The site on serine O-acetyltransferase from Bacteroides posed a problem of mixed chemistry. Its strands carried mostly nonpolar side chains, while the neighbouring loops presented glycines, asparagines and charged residues. A binder covering such a surface displaces water from both, and every polar group it buries needs a new partner to repay that loss.

Target sequence: MCSYRGGGVNIHHGWGTIVLAERIGENFSVYQNVTVGYGKDGKPSIGNHVSIYSGAVVFGGITIGDHVRIAANTVVRTDIPPHSLVYGNPAVIVH

Starting nanobody (VHH): QVQLQESGGGLVQAGGSLRLSCKASGIDISDYLMTWYRQAPGKERELVALIFFNGFTRTVDSVKGRFTISRDNVQNTVYLEMNNLKPEDTAVYYCNAVDYDTDDSYWGQGTQVTVSS

Folding the sequences together gives this model.
Amino acid sequence: MCSYRGGGVNIHHGWGTIVLAERIGENFSVYQNVTVGYGKDGKPSIGNHVSIYSGAVVFGGITIGDHVRIAANTVVRTDIPPHSLVYGNPAVIVH
Amino acid sequence: QVQLQESGGGLVQAGGSLRLSCKASGIDISDYLMTWYRQAPGKERELVALIFFNGFTRTVDSVKGRFTISRDNVQNTVYLEMNNLKPEDTAVYYCNAVDYDTDDSYWGQGTQVTVSS
């Protein structure tokens, strides 16, 4: 379950994807086998123009800033500043 | 110190089955997001299946219906039951644990699964 506000949710090959977010901004793109889910402290809030690539896992009561790209198979458990590329596990943030 | 030790890999014919185990020490797996990944030669490490603290599981589409993740919190062990194995499942399989309260992440050393045609 997610709260949607704004326009443009783009699901690219979305099979196997679940998005349980507190909020989703506009122009959200998500690929296959992505999990956006809750942790013990809540669900992610997702900003505008965010892309989440195949197999990524984003969870917990964190904030994903505007214009963030989360690379394939990345695990994100921390707040991500706007205009970042995130990859790896543990995640590496390029801002 | 934290250790994740995978076992149960090996050589198996297509259509066969294996059960992988990931025994953890130094952590309580019930506090972690437990995940199986795999890496085939020349490819990036990719998600296979995960199990959340509350028992909710996910498997990727390519293995849906064939692979099952489970855990035994008493034995502190996560399993991957793999059925109807295919040559494309050939990879090193890794266990991963990510803390629900921090971004701490731990990896096992991997176990090889080879599926012959």

Residues are numbered sequentially along each chain, not by an antibody scheme. All structures, and all verdicts on whether binding rose, fell or held, came from computation rather than measurement. Each variant was made from the running best and compared with it.

## Variant 1: L33V

The CDR1 replacement L33V was predicted to bind much more weakly. The leucine had rested against target F59, and with valine the nanobody could no longer be placed reliably on the target. Valine is shorter and branches next to the backbone, so it may have fallen short of the aromatic ring. The starting design remained the running best.

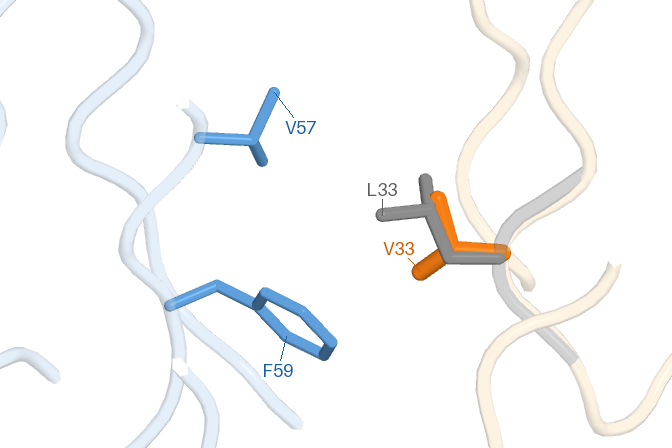
L33V laid onto the earlier design's pose, with the old side chain in gray, the new one in orange and target V57 and F59 in blue. Here and below, any dashes link polar atoms that lie close in one sampled model; only those that persist from model to model count as bonds in the text.

## Variant 2: D103N

D103N, in CDR3, was expected to enhance affinity. Like the aspartate, the asparagine lay against target T78, but it also formed a hydrogen bond to the backbone of target A91. Binder S105 gained packing against target N89. An amide has nearly the shape of a carboxylate, yet it can donate hydrogen bonds and costs less to remove from water, which probably suited this spot. This variant became the running best.

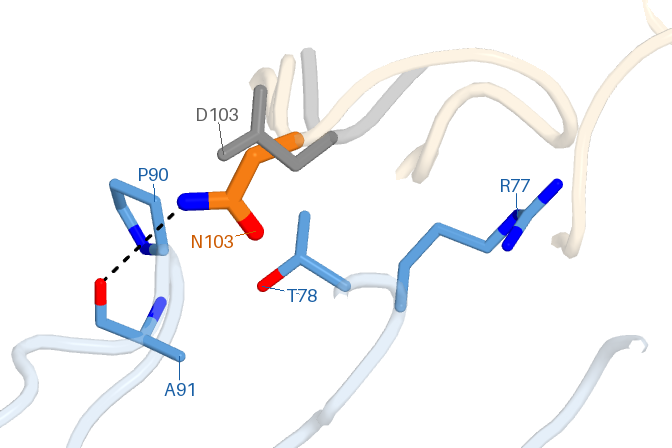
D103N with target T78 and A91, alongside R77 and P90.

## Variant 3: N96D

N96D, at the base of CDR3, was predicted to be strongly deleterious and was dropped. Binder N96 had been hydrogen-bonded to target N89, whereas the aspartate variant gave no trustworthy complex. Losing the amide's donor, or bringing an unpaired charge into the interface, could account for this.

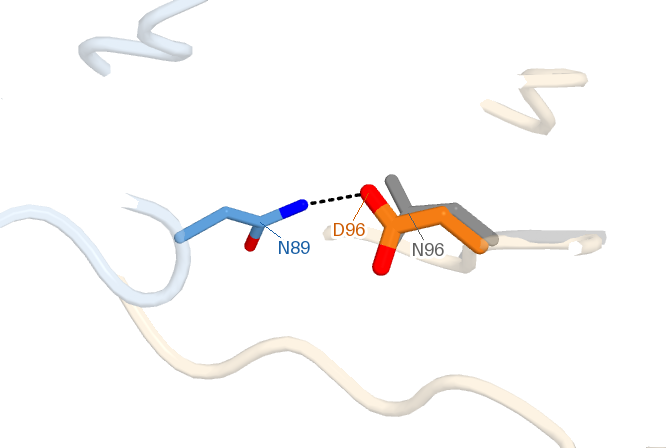
N96D beside target N89.

## Variant 4: R58Y

With R58Y in CDR2, the nanobody was expected to be a far weaker binder. The arginine had lain against target I18 and made hydrogen bonds to target T35 and the G16 backbone. No dependable binding mode emerged for tyrosine, whose rigid ring plausibly could not fit while serving those polar partners. Arginine was retained.

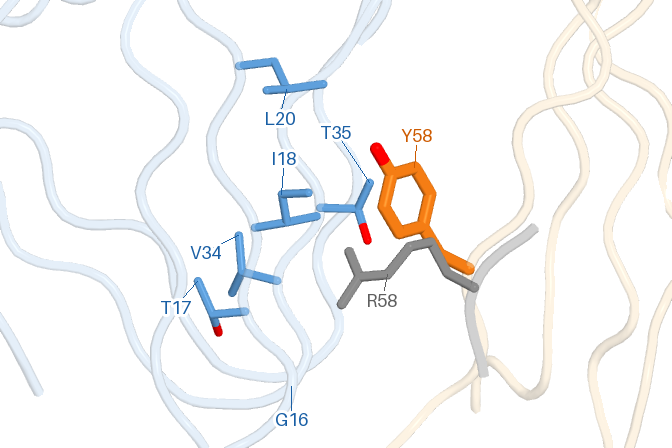
R58Y among target residues including G16, I18 and T35.

## Variant 5: Y100K

The CDR3 replacement Y100K was expected to reduce affinity. Lysine preserved the backbone hydrogen bond to target R77 but lost the tyrosine's packing against target G39 and F59. Binder F53 gained contact with target F59, while the salt bridge from binder D31 to target K40 disappeared. Besides the lost packing, a positive charge near target K40 and R77 was probably unfavorable. The running best was unchanged.

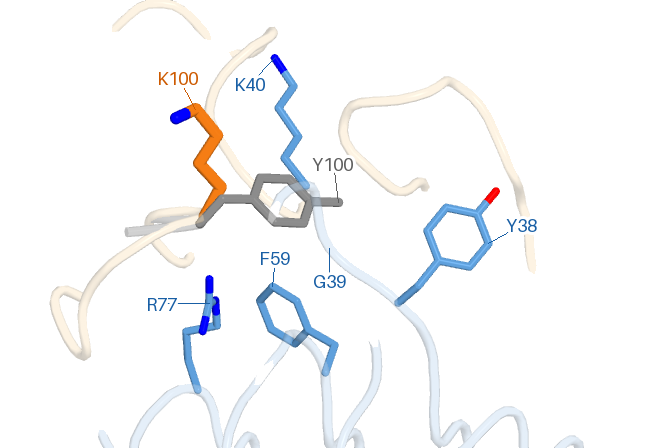
Y100K with target residues including G39, K40, F59 and R77.

## Variant 6: T102E

T102E, also in CDR3, was predicted to be neutral. Threonine and glutamate both only grazed target R77, so the added charge yielded no salt bridge. Binder N103 lost its hydrogen bond to the target A91 backbone without evident cost, suggesting that this bond was not the whole benefit of D103N. T102E was not carried forward.

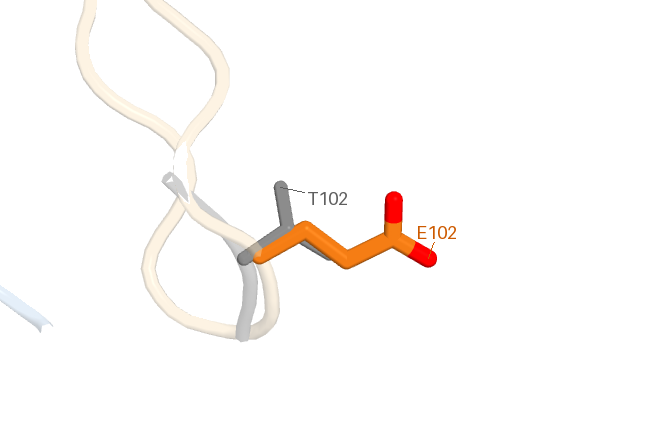
T102E, with no target residue near enough to be drawn.

## Variant 7: N96R

The N96R variant was predicted to bind far more weakly and was discarded. The asparagine that had bonded to target N89 was gone, and the model found no convincing arrangement of the complex. Since both charges had now fared badly here, the position seemed to need a compact, neutral polar group.

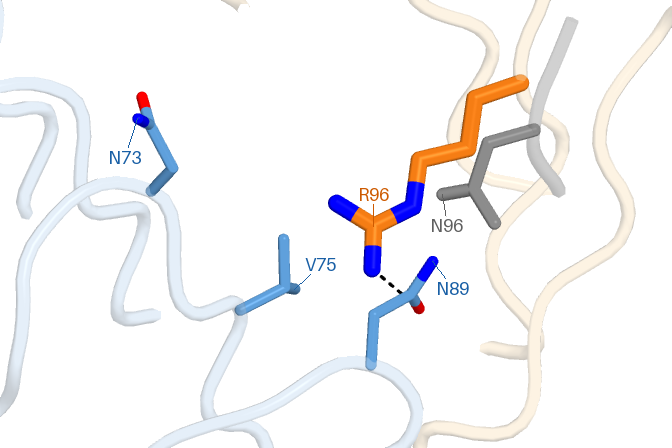
N96R with target N73, V75 and N89.

## Variant 8: D99P

D99P, in CDR3, was predicted to be beneficial and joined D103N in the running best. The contacts did not explain the gain, as either residue merely brushed target F59 and R77. Proline restricts backbone rotation and may have steadied the loop in a useful shape, although removal of the charge could also have mattered.

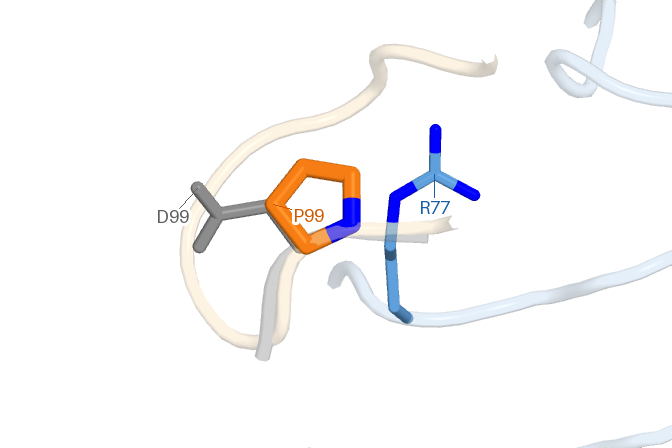
D99P near target R77.

## Variant 9: L33F

L33F was expected to give a weaker binder. Leucine had contacted target F59, and phenylalanine reached target V57 as well, but binder L50 lost its own contact with that valine. The ring may therefore have crowded out a neighbour. Leucine, which stayed, appeared better fitted to this space than either a smaller or a larger side chain.

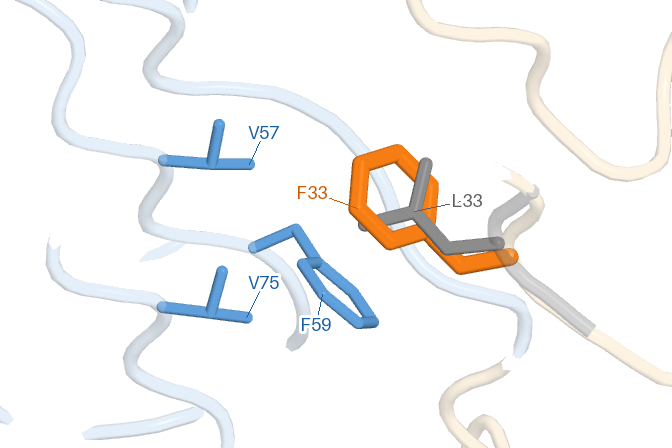
L33F with target V57, F59 and V75.

## Variant 10: F53Y

Predicted affinity was essentially unchanged by F53Y in CDR2. Tyrosine maintained the ring's packing against target G39 and K40 and added a hydrogen bond to the G39 backbone. Such a bond can simply replace bonds to water, which may be why it brought no advantage. The replacement was not adopted.

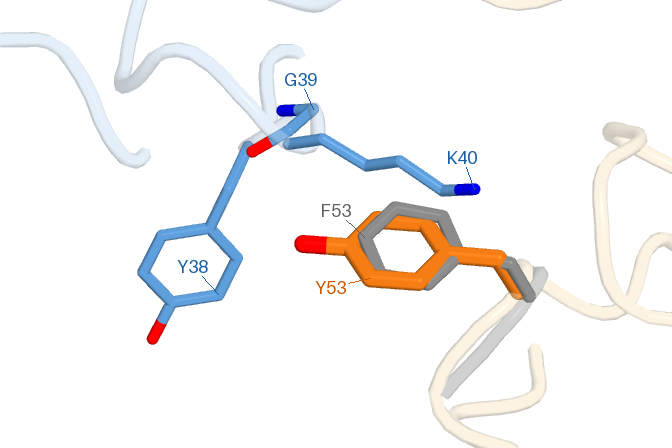
F53Y with target Y38, G39 and K40.

## Variant 11: V98F

The CDR3 variant V98F was expected to bind about as tightly as the running best. Valine had touched target F59, V75 and R77, and phenylalanine extended this to target N89 and P90. Binder Y37 also gained a hydrogen bond to target N89. There was apparently room for the ring, but the cost of fitting it may have offset the broader contact. Valine was kept.

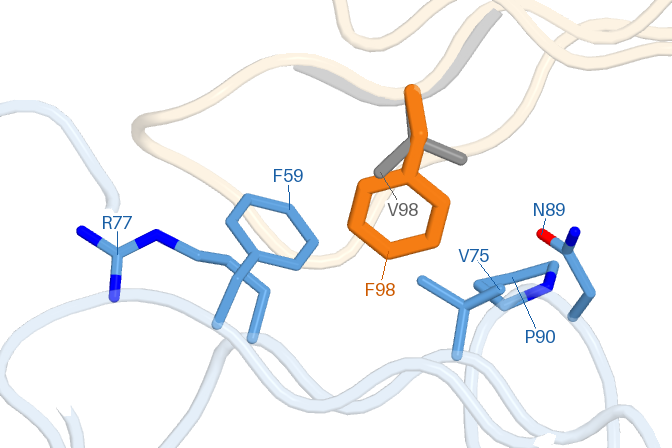
V98F with target F59, V75, R77, N89 and P90.

## Variant 12: L50D

L50D, in CDR2, was expected to reduce affinity sharply and was rejected. Leucine had sat against target V57, and with aspartate the binding mode became uncertain. The likely reason was that a carboxylate facing a nonpolar strand gives up its water and receives little in return.

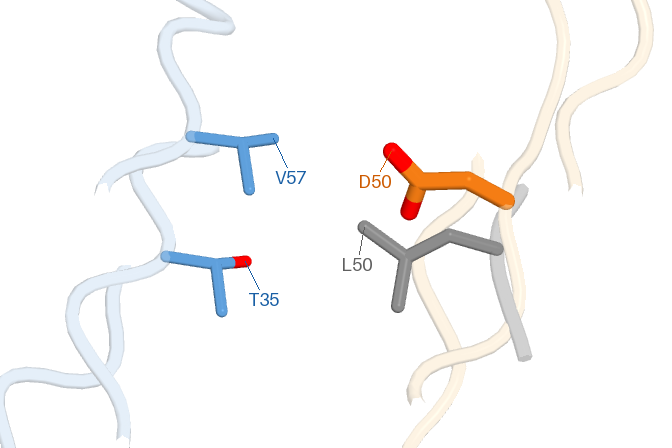
L50D with target T35 and V57.

## Variant 13: Y100D

With Y100D, the nanobody was predicted to bind more tightly. Tyrosine had packed against target G39 and F59. Aspartate lay against target G39 and K40, hydrogen-bonded to the K40 backbone, and engaged target R77 through a salt bridge and a backbone hydrogen bond. Binder N103 exchanged its bond to target A91 for bonds to the backbone of target R77 and T78 and to the T78 side chain.

These gains seemed to outweigh the nearby negative charge of target D41 and the loss of contact between binder L50 and target V57. Together with the lysine result, this suggested that the basic surroundings favored an acidic residue. Y100D entered the running best.

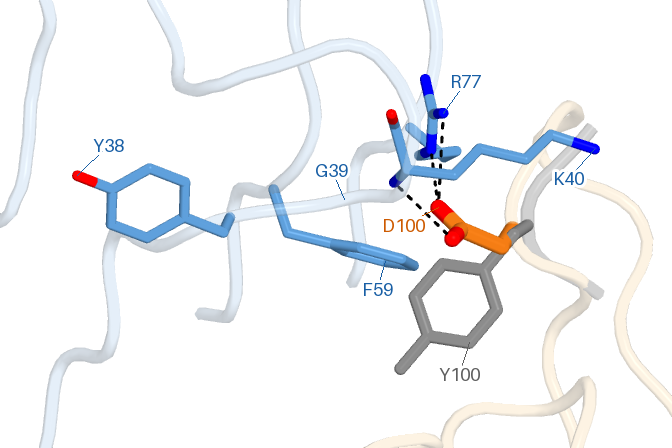
Y100D among target Y38, G39, K40, F59 and R77.

## Variant 14: D28S+F53P+R58N

The combination D28S+F53P+R58N was expected to be a stronger binder, and all three replacements were carried forward. Binder position 28, in CDR1, had no persistent target contact before or after. In CDR2, F53 had by then been resting on target F59, whereas proline made no lasting contact. N58 reproduced the arginine's packing against target I18 and its hydrogen bonds to target T35 and the G16 backbone. Elsewhere, binder L33 and L50 gained contact with target V57, and binder Y37 bonded to target N89.

No single replacement could be credited. The model did suggest that position 58 could hold its partners with a small amide and no positive charge.

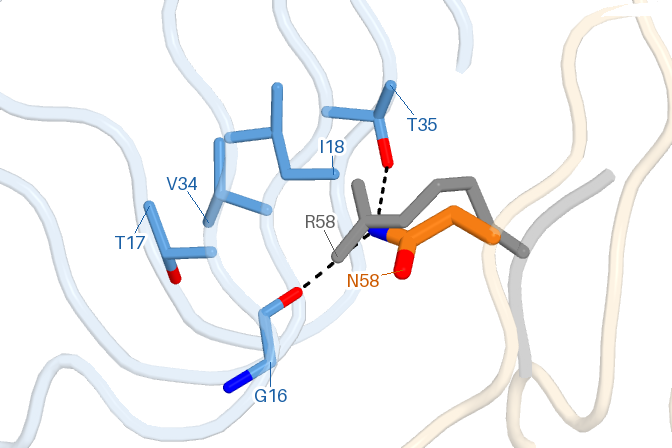
R58N with target residues including G16, I18 and T35.

## Variant 15: L50R+D100Q+T102I

L50R+D100Q+T102I was predicted to be highly deleterious and was set aside. Beforehand, binder L50 had covered target V57, D100 had engaged target K40 and R77, and T102 had only skimmed target R77 and T78. The variant yielded no reliable complex to compare. A charge facing the nonpolar strand and the loss of the salt bridge were both plausible causes, but the three effects could not be separated.

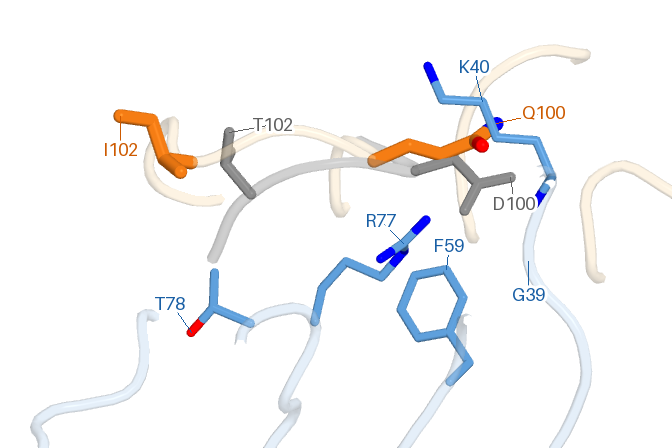
D100Q+T102I laid onto the earlier design's pose, with target G39, K40, F59, R77 and T78.

## Variant 16: F56L+T57I+P99D

Weaker binding was predicted for F56L+T57I+P99D. In CDR2, F56 had packed against target I18, while leucine made only glancing contact with target L20. Binder position 57 went from no consistent contact to a light touch on target I18, and position 99 stayed at the fringe of target F59 and R77. Hydrogen bonds from binder Y37 to target N89 and from binder N103 to the target T78 backbone were lost, although binder D100 no longer lay close to target D41.

P99D undid an earlier gain and may have contributed, but its share here was not isolated. The running best stood.

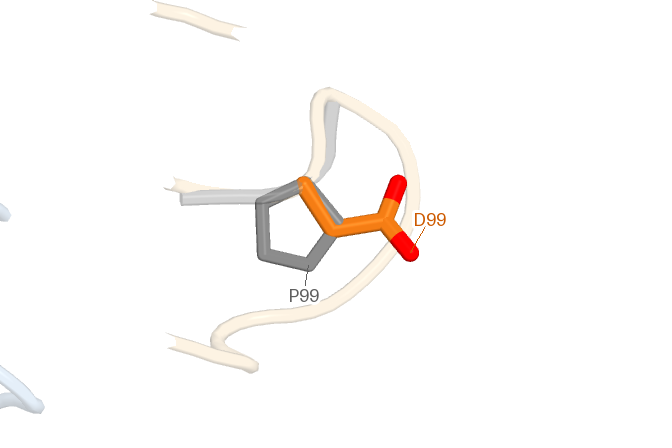
P99D, with no target residue close enough to appear.

## The overall best design

The best design was variant 14, which carried D28S+F53P+R58N+D99P+Y100D+D103N relative to the start. It was predicted to bind far more tightly than the starting nanobody, and its interface was modelled with confidence.

Final sequence: QVQLQESGGGLVQAGGSLRLSCKASGISISDYLMTWYRQAPGKERELVALIFPNGFTNTVDSVKGRFTISRDNVQNTVYLEMNNLKPEDTAVYYCNAVPDDTNDSYWGQGTQVTVSS

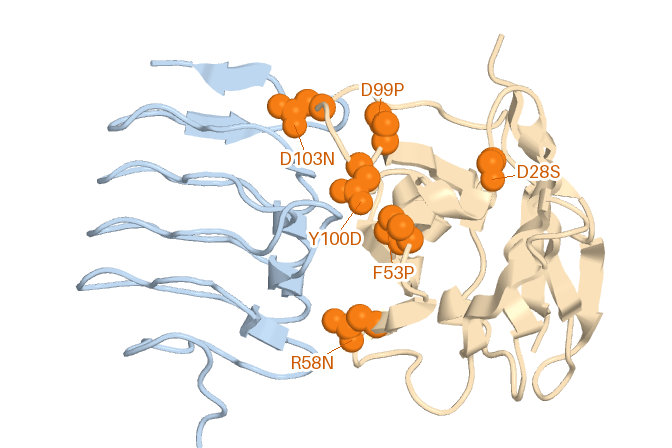
The whole final complex, with the target in pale blue, the binder in pale orange and side chains that differ from the start as orange spheres.

## What this target wants from a binder

The predictions favored well-fitted nonpolar side chains over the target's strands. Binder L33, L50, F52 and V98 together covered target V57, F59 and V75, while binder F56 lay against target I18. Leucine was preferred at positions 33 and 50, whereas position 98 accepted valine or phenylalanine. Framework residues L47, V60 and D61 extended the interface to target W15, N33, G55 and N73, but were never varied.

Around that patch, the predictions favored neutral hydrogen-bonding groups. Binder N96, with Y37, S105 and W107, engaged target N89. Binder N103 bonded to target R77 and T78, and asparagine or arginine at binder position 58 served target G16 and T35. Negative charge suited places with a basic partner, as binder D100 paired with target R77 and binder D101 with target K40. Proline was favored at binder position 99, perhaps for the shape it gave the loop.

The predictions argued against valine or phenylalanine at binder position 33, aspartate and possibly any charge at 50, tyrosine at 58, either charge at 96, and lysine at 100. Extra contacts alone, as with F53Y and V98F, were not enough to raise predicted affinity.